Editing a minibinder against the DNA-binding protein WhiA

The starting design was an 85-residue minibinder that laid two helices against WhiA, a DNA-binding protein from a Clostridiales bacterium.

Target sequence, possibly a single domain of the protein: MAAMGIMEARLEKELNNKVNRRCNCDDANTSKVVEAAQEQLGVIRRLRELGMLDSLPDKLRQAALAREENPSASLSELAAMMEPPITKPAMNNRMKKLTELAKEAIQ

Starting binder sequence: HPLTPAEQRQRRIEKAQRQLRQLQQQLAEHRAVAAAREASMQPAAGRDPLWAEDLAINRAHDAETDRQYLDQMRMAQRLIRLLRQ

Backbone model:
């Protein structure tokens, strides 16, 4: 009884946390999300100043413009705005490629 | 008035059953969204390796999300079984 009760309580708490936290997973570490968005905007501004936005592959340009138009959006929200829609990790990959291009241009 | 231990246990069972039904619905919705997303991308992915990269990333993410729902459903089912003992 006591050992089963401990297992039940642990399992129940873990289940509650996972089910209740699904909406909050995208909001984990809010300051880190804000910092990432600001870094991405800086990268995109740099590419714009260099006149490079028009030469980007269409899907990278689409991602850059979506971030500019939605500075406070999550990566999940931006990913859903793409045509066709993509996942958050795929959007993150596009942002990394934009950063790489900006770094190469600075050399 | 306070609930008896048996009434408390029954309420926990009912909550876990609601959580299981919620997870089943969310898994079905996830699978529908993932299938629609993949279908919208497949024409481009066949012609363009950059789109094939996005498709591979999407598939890995969607497969992991699928596994997470299935794991949570197994947890709910196990909890219900333990509470009924």
């Amino acid at each position: 009884m006591a050992a089963m009760g401990i297992m039940e309580a642990r399992l129940e708490k873990e289940l509650n946390n996972k089910v209740n936290r699904r909406c909050n997973c995208d909001d984990a570490n809010t300051s880190k999300v804000v910092e990432a968005a600001q870094e991405q905007l800086g990268v995109i501004r740099r590419l714009r100043e260099l006149g490079m936005l028009d030469s980007l592959p269409d899907k990278l340009r689409q991602a850059a413009l979506a971030r500019e138009e939605n500075p406070s959006a999550s990566l999940s929200e931006l990913a859903a705005m793409m045509e066709p829609p993509i996942t958050k990790p795929a959007m993150n990959n596009r942002m990394k490629k934009l950063t790489e291009l900006a770094k190469e241009a600075i050399q | 008035h306070p609930l008896t231990p048996a009434e408390q246990r029954q309420r926990r069972i009912e909550k876990a059953q609601r959580q299981l039904r919620q997870l089943q619905q969310q898994l079905a919705e996830h699978r529908a969204v993932a299938a629609a997303r993949e279908a919208s991308m497949q024409p481009a992915a066949g012609r363009d390796p950059l789109w094939a990269e996005d498709l591979a990333i999407n598939r890995a993410h969607d497969a992991e999300t699928d596994r997470q729902y299935l794991d949570q459903m197994r947890m709910a089912q196990r909890l219900i079984r333990l509470l009924r003992q």

The binder covered two patches. Along the target helix running through E8 to R22, it placed hydrophobic side chains such as Y69, M75 and L79, with salt bridges from its R9 and R12 at one end. The other patch comprised target K59, the P84 to T87 loop and the helix after it. There, binder R37, M41 and N58 met the loop, I57 rested on the helix, and E53 and D54 paired with positively charged residues.

All structures and effects on binding described here were computed, not measured, and may be mistaken. Each design was built from and compared with the best one so far, called the parent.

1. Q72I was predicted to boost binding greatly. The glutamine had rested against target K18, and the isoleucine reached both K18 and R22. Lysine and arginine have long hydrocarbon stems beneath their charged tips, which probably suited a nonpolar neighbor. Binder Q19 also gained contact with target V19, and binder Q22 and Q26 with target C23, although the salt bridge from binder D54 to target K59 was lost. This design became the parent.

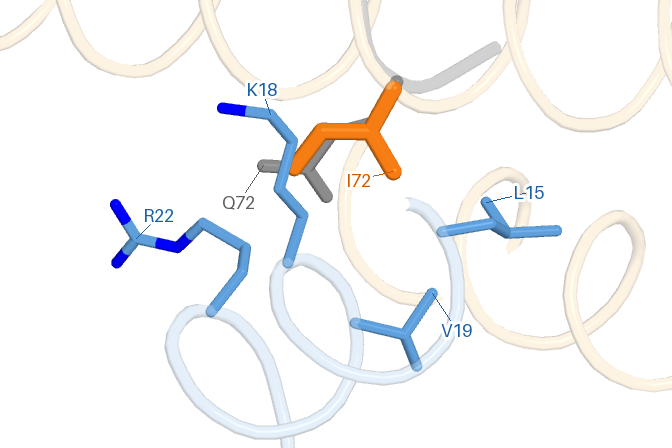
Q72I beside target L15, K18, V19 and R22, with the old side chain gray, the new one orange and target residues blue. In every panel, a dashed line is a polar contact in that particular model; the text counts only contacts that most of the models share.

2. With I57V/I72L/L83H, predicted binding was reduced. The smaller V57 held target P89 and A90 but no longer reached N93. L72 had the same partners as the isoleucine, and H83 formed a hydrogen bond to target E8. Nearby, binder R9 and R12 lost their salt bridges to target E8 and E12. These losses may have outweighed gains around target K59 and P84, but no single edit could be blamed.

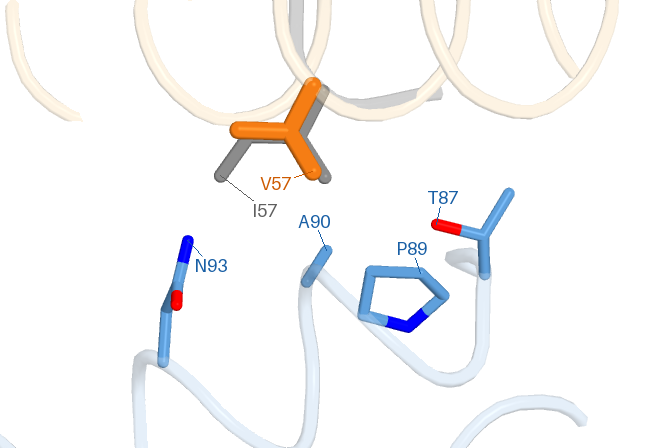
I57V with target T87, P89, A90 and N93.

3. R12K/Q26I was predicted to diminish binding. Lysine preserved both the contact and the salt bridge that arginine had made with target E12, whereas I26 only grazed target C23, against which the glutamine had rested. That looser fit was a plausible cause, although the two edits were not tested apart.

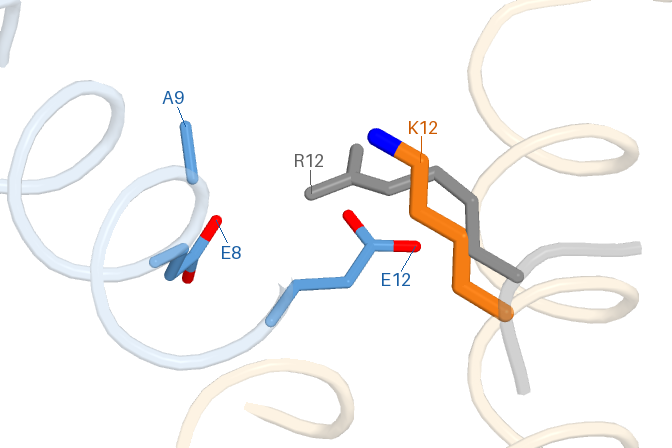
R12K near target E8, A9 and E12.

4. L79E left predicted binding essentially unchanged. The leucine had touched target L11 and E12. The glutamate touched E12 and L15, bringing its negative charge close to that of E12, and binder R9 and L82 lost their hold on target E8. These changes looked unfavorable, so the contacts did not explain why the edit was tolerated. It was not kept.

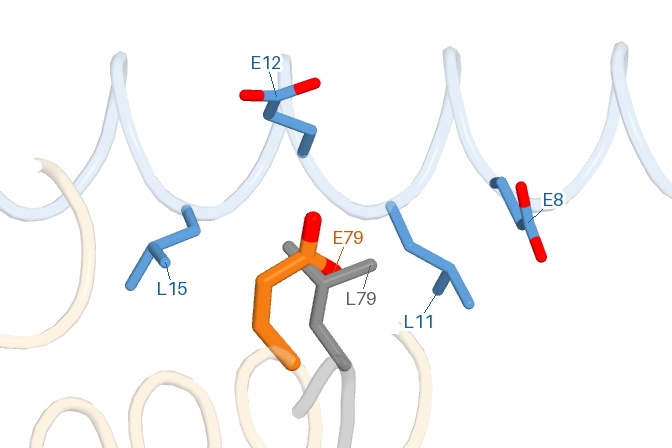
L79E among target E8, L11, E12 and L15.

5. Predicted binding was about the same after L50D/T65V. Leucine 50 had lain against target K59 and K97, while the aspartate kept only K59 and added a backbone hydrogen bond to it. Position 65 skimmed target R22 before and after. Binder W51 regained contact with target P84, and binder D54 its salt bridge to K59, but with no clear net benefit the parent stayed.

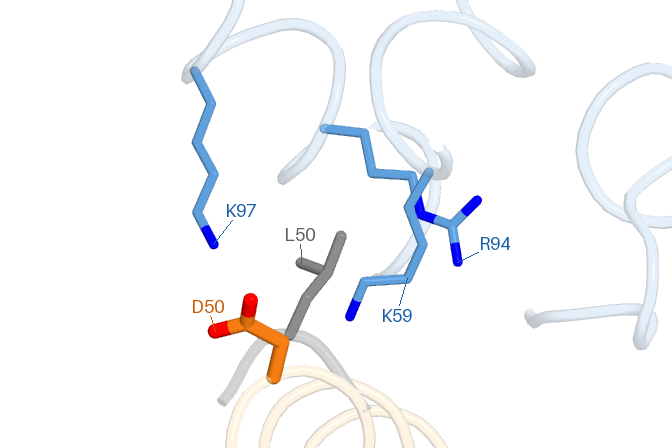
L50D alongside target K59, R94 and K97.

6. L82Y made little difference to predicted binding. The tyrosine retained the leucine's contact with target E8 and extended to target L11. At this end of the interface, the larger ring may have stayed too exposed for the extra contact to matter. The parent kept its leucine.

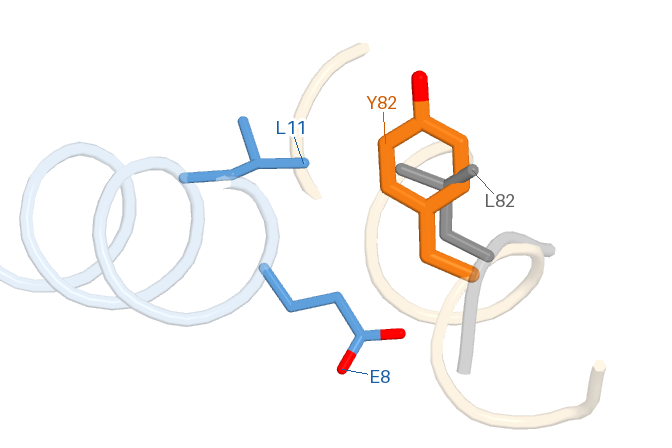
L82Y next to target E8 and L11.

7. Q19W/Q26W/L82N sharply reduced predicted binding. W19 still lay against target L15, N16 and V19, but lacked the glutamine's hydrogen bond to N16. W26 spread from target C23 onto V19 and R22, while binder Q22 lost contact with C23. N82 remained against target E8. The bulky rings may have fitted poorly between the helices, and the missing hydrogen bond may have added to the cost.

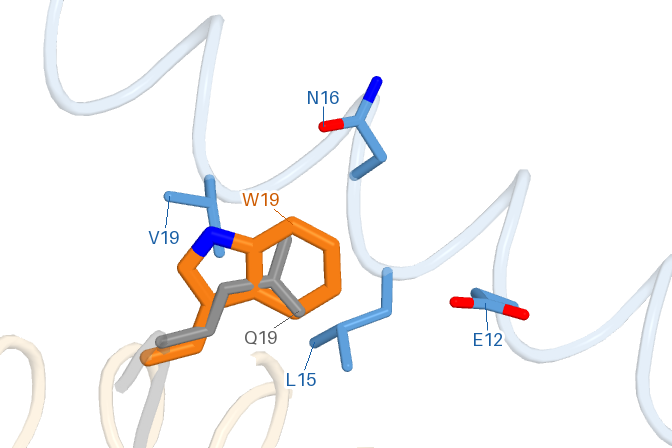
Q19W with target E12, L15, N16 and V19.

8. Q19E/S40N/Y69M was predicted to diminish binding. E19 gave up the hydrogen bond to target N16 and most of the contact with L15 and V19. Glutamate lacks the amide with which glutamine donates hydrogen bonds, a possible reason. N40 remained at the fringe of the target loop, and M69 kept the tyrosine's contact with target R22. Binder K15 picked up a hydrogen bond to N16, but contacts with target C23 and P84 were lost.

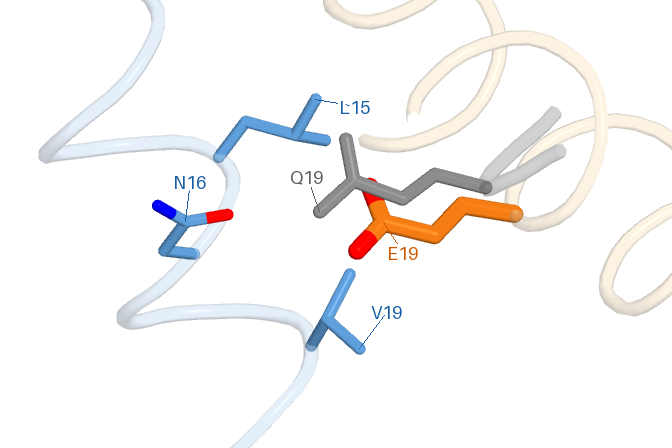
Q19E facing target L15, N16 and V19.

9. P43A/W51Y improved predicted binding. In the parent, W51 had no stable contact with the target, whereas Y51 settled against target K59 and P84. Binder L50 and D54 recovered their backbone hydrogen bond and salt bridge, respectively, to K59. Position 43 had no lasting partner in either form, but neighboring A44 now met P84. The smaller ring may have fitted better, or removing proline may have let the backbone adjust. Both edits were carried forward.

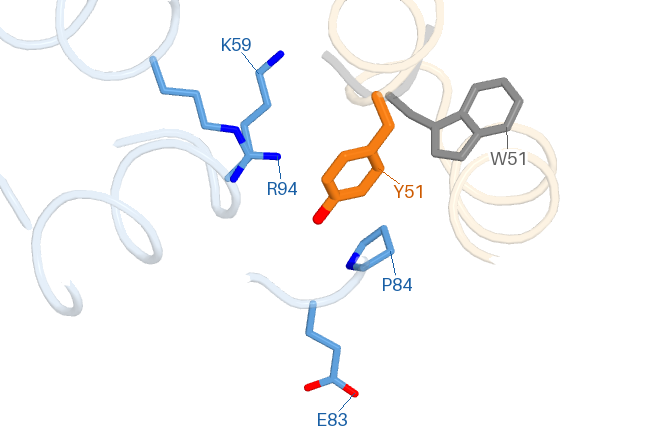
W51Y amid target K59, E83, P84 and R94.

10. L50D/A52L/N58D was predicted to boost binding. D58 preserved the asparagine's hydrogen bonds to the backbone and side chain of target T87. D50 kept the leucine's interactions with target K59 but left P57, and position 52 still had no consistent partner. Binder M41 gained contact with target I86. Added negative charge may have suited this lysine- and arginine-bearing patch, although L50D had brought no gain alongside T65V in design 5. The contacts did not single out a cause, and all three edits entered the parent.

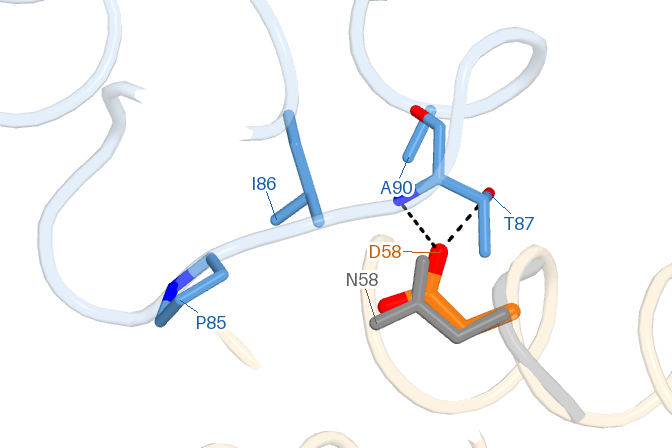
N58D beside target P85, I86, T87 and A90.

11. Predicted binding fell with Q26E/D58Q/M75L. E26 exchanged contact with target C23 for a salt bridge to target R22. The longer Q58 touched target I86 and still bonded to the backbone of T87, but lost the bond to its side chain. L75 kept target E14 and K18 without the methionine's reach to L11 and L15. These losses, with others at the target loop, probably outweighed the new salt bridge.

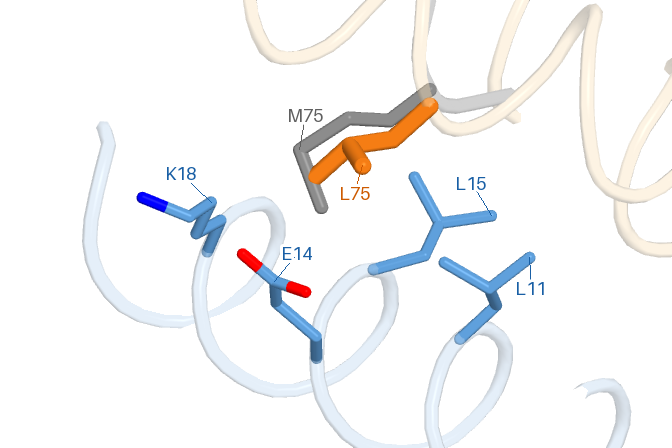
M75L with target L11, E14, L15 and K18.

12. R37K/D50E/Y51H was predicted to diminish binding severely. R37 had stretched along target P85, I86 and T87, but K37 made no lasting contact, suggesting that positive charge could not substitute for arginine's reach and flat tip. H51 only brushed target K59 and P84, where the tyrosine had sat, while E50 preserved the interactions with K59. Binder M41, D54 and I57 also lost contacts, so the whole patch appeared to loosen.

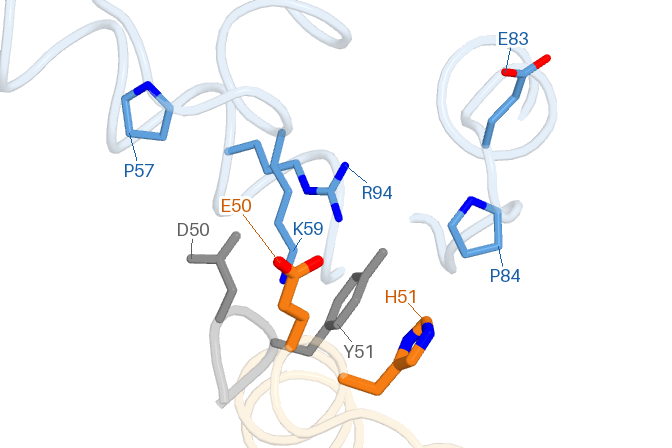
Y51H and D50E near target P57, K59, E83, P84 and R94.

13. After S40Y/D58P/R78E, predicted binding was greatly reduced. Proline has no polar side chain, and the hydrogen bonds from position 58 to target T87 disappeared. Binder R37 also let go of T87, and binder M41 of target P84 and I86. Y40 made fuller contact with P84 than serine had, and E78 stayed against target L11. Losing the grip on the loop was the likeliest explanation, though D58P was not tested alone.

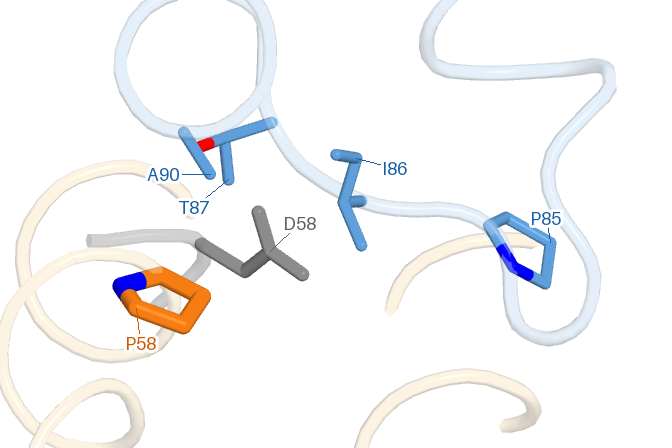
D58P alongside target P85, I86, T87 and A90.

14. D62L reduced predicted binding. The leucine pressed against target T87, which the aspartate had scarcely reached. Binder R37 meanwhile traded its close fit against target I86 and T87 for a hydrogen bond to the I86 backbone, and binder D58 replaced D54 against I86. The new contact seemed to come at the expense of a better arrangement of neighboring side chains.

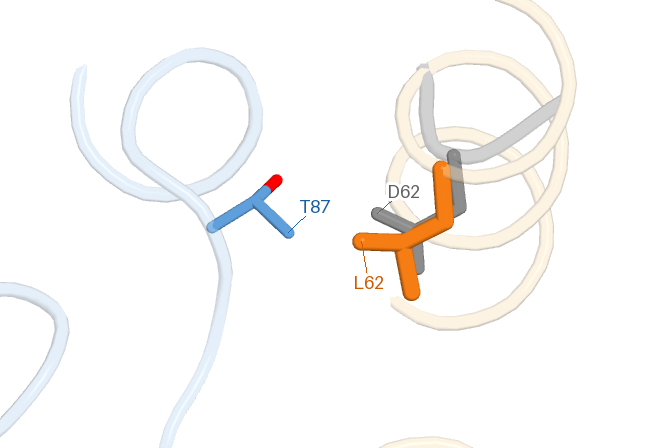
D62L next to target T87.

15. With Q26H/M41L, predicted binding was roughly unchanged. Histidine took over the glutamine's contact with target C23. L41 held target I86 but lacked the methionine's contact with P84, while binder D58 gained contact with I86. These small shifts may have balanced out, and neither edit was kept.

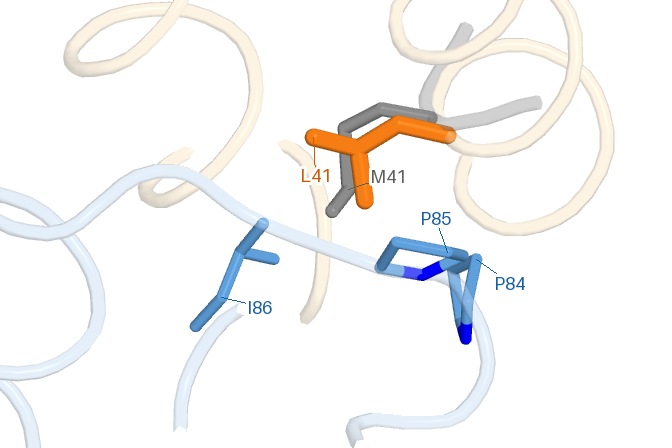
M41L by target P84, P85 and I86.

16. S40E/L79F had no clear effect on predicted binding. E40, like the serine, hardly reached the target loop. F79 added target L15 to the leucine's contacts with L11 and E12, and binder L83 met target E8. However, binder Q19 lost L15 and binder M41 lost target I86, perhaps cancelling the gains. The parent was retained.

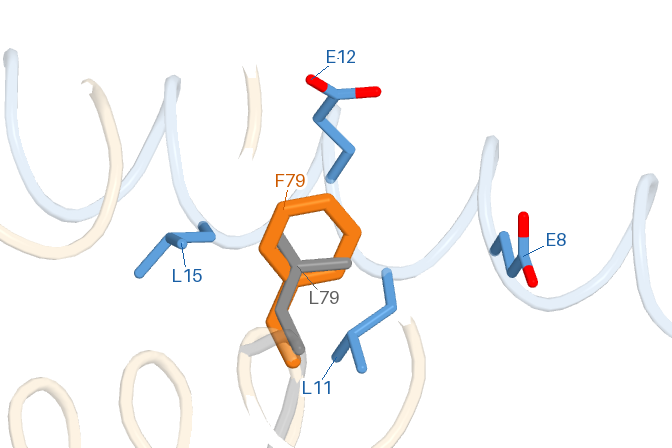
L79F among target E8, L11, E12 and L15.

The best design overall was design 10, which carried P43A/L50D/W51Y/A52L/N58D/Q72I. Its predicted binding was greatly improved over the start, and its interface was modelled with confidence.

Final binder sequence: HPLTPAEQRQRRIEKAQRQLRQLQQQLAEHRAVAAAREASMQAAAGRDPDYLEDLAIDRAHDAETDRQYLDIMRMAQRLIRLLRQ

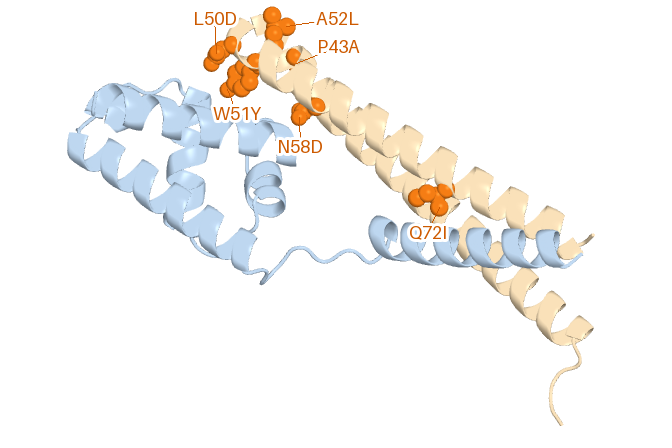
The whole final complex, with the target pale blue, the binder pale orange and side chains that differ from the start as orange spheres.

Along the target helix from E8 to C23, the predictions favored a hydrophobic strip with polar residues beside it. Isoleucine at binder position 72, against target K18 and R22, was the only edit shown to help on its own. The best design also kept the far-reaching M75, the Q19 amide bonded to target N16, and R9 and R12 opposite the target's glutamates. Binder positions 79 and 82 tolerated substitutions without benefiting. Designs with tryptophan or glutamate at binder positions 19 or 26 fared worse, though always in combination with other edits.

Around the target loop and K59, the predictions favored a short hydrogen-bonding side chain at binder position 58, aspartate in the best design, to engage both backbone and side chain of target T87. It was supported by binder R37 along the loop, Y51 against target K59 and P84, I57 on the following helix, and acidic E53 and D54 facing target K59, R94 and K97. They argued against leucine at binder position 62 and, less directly because the edits came in groups, against proline or glutamine at 58, lysine at 37 and histidine at 51. On both patches, they favored preserving existing hydrogen bonds and close fits over simply adding bulk.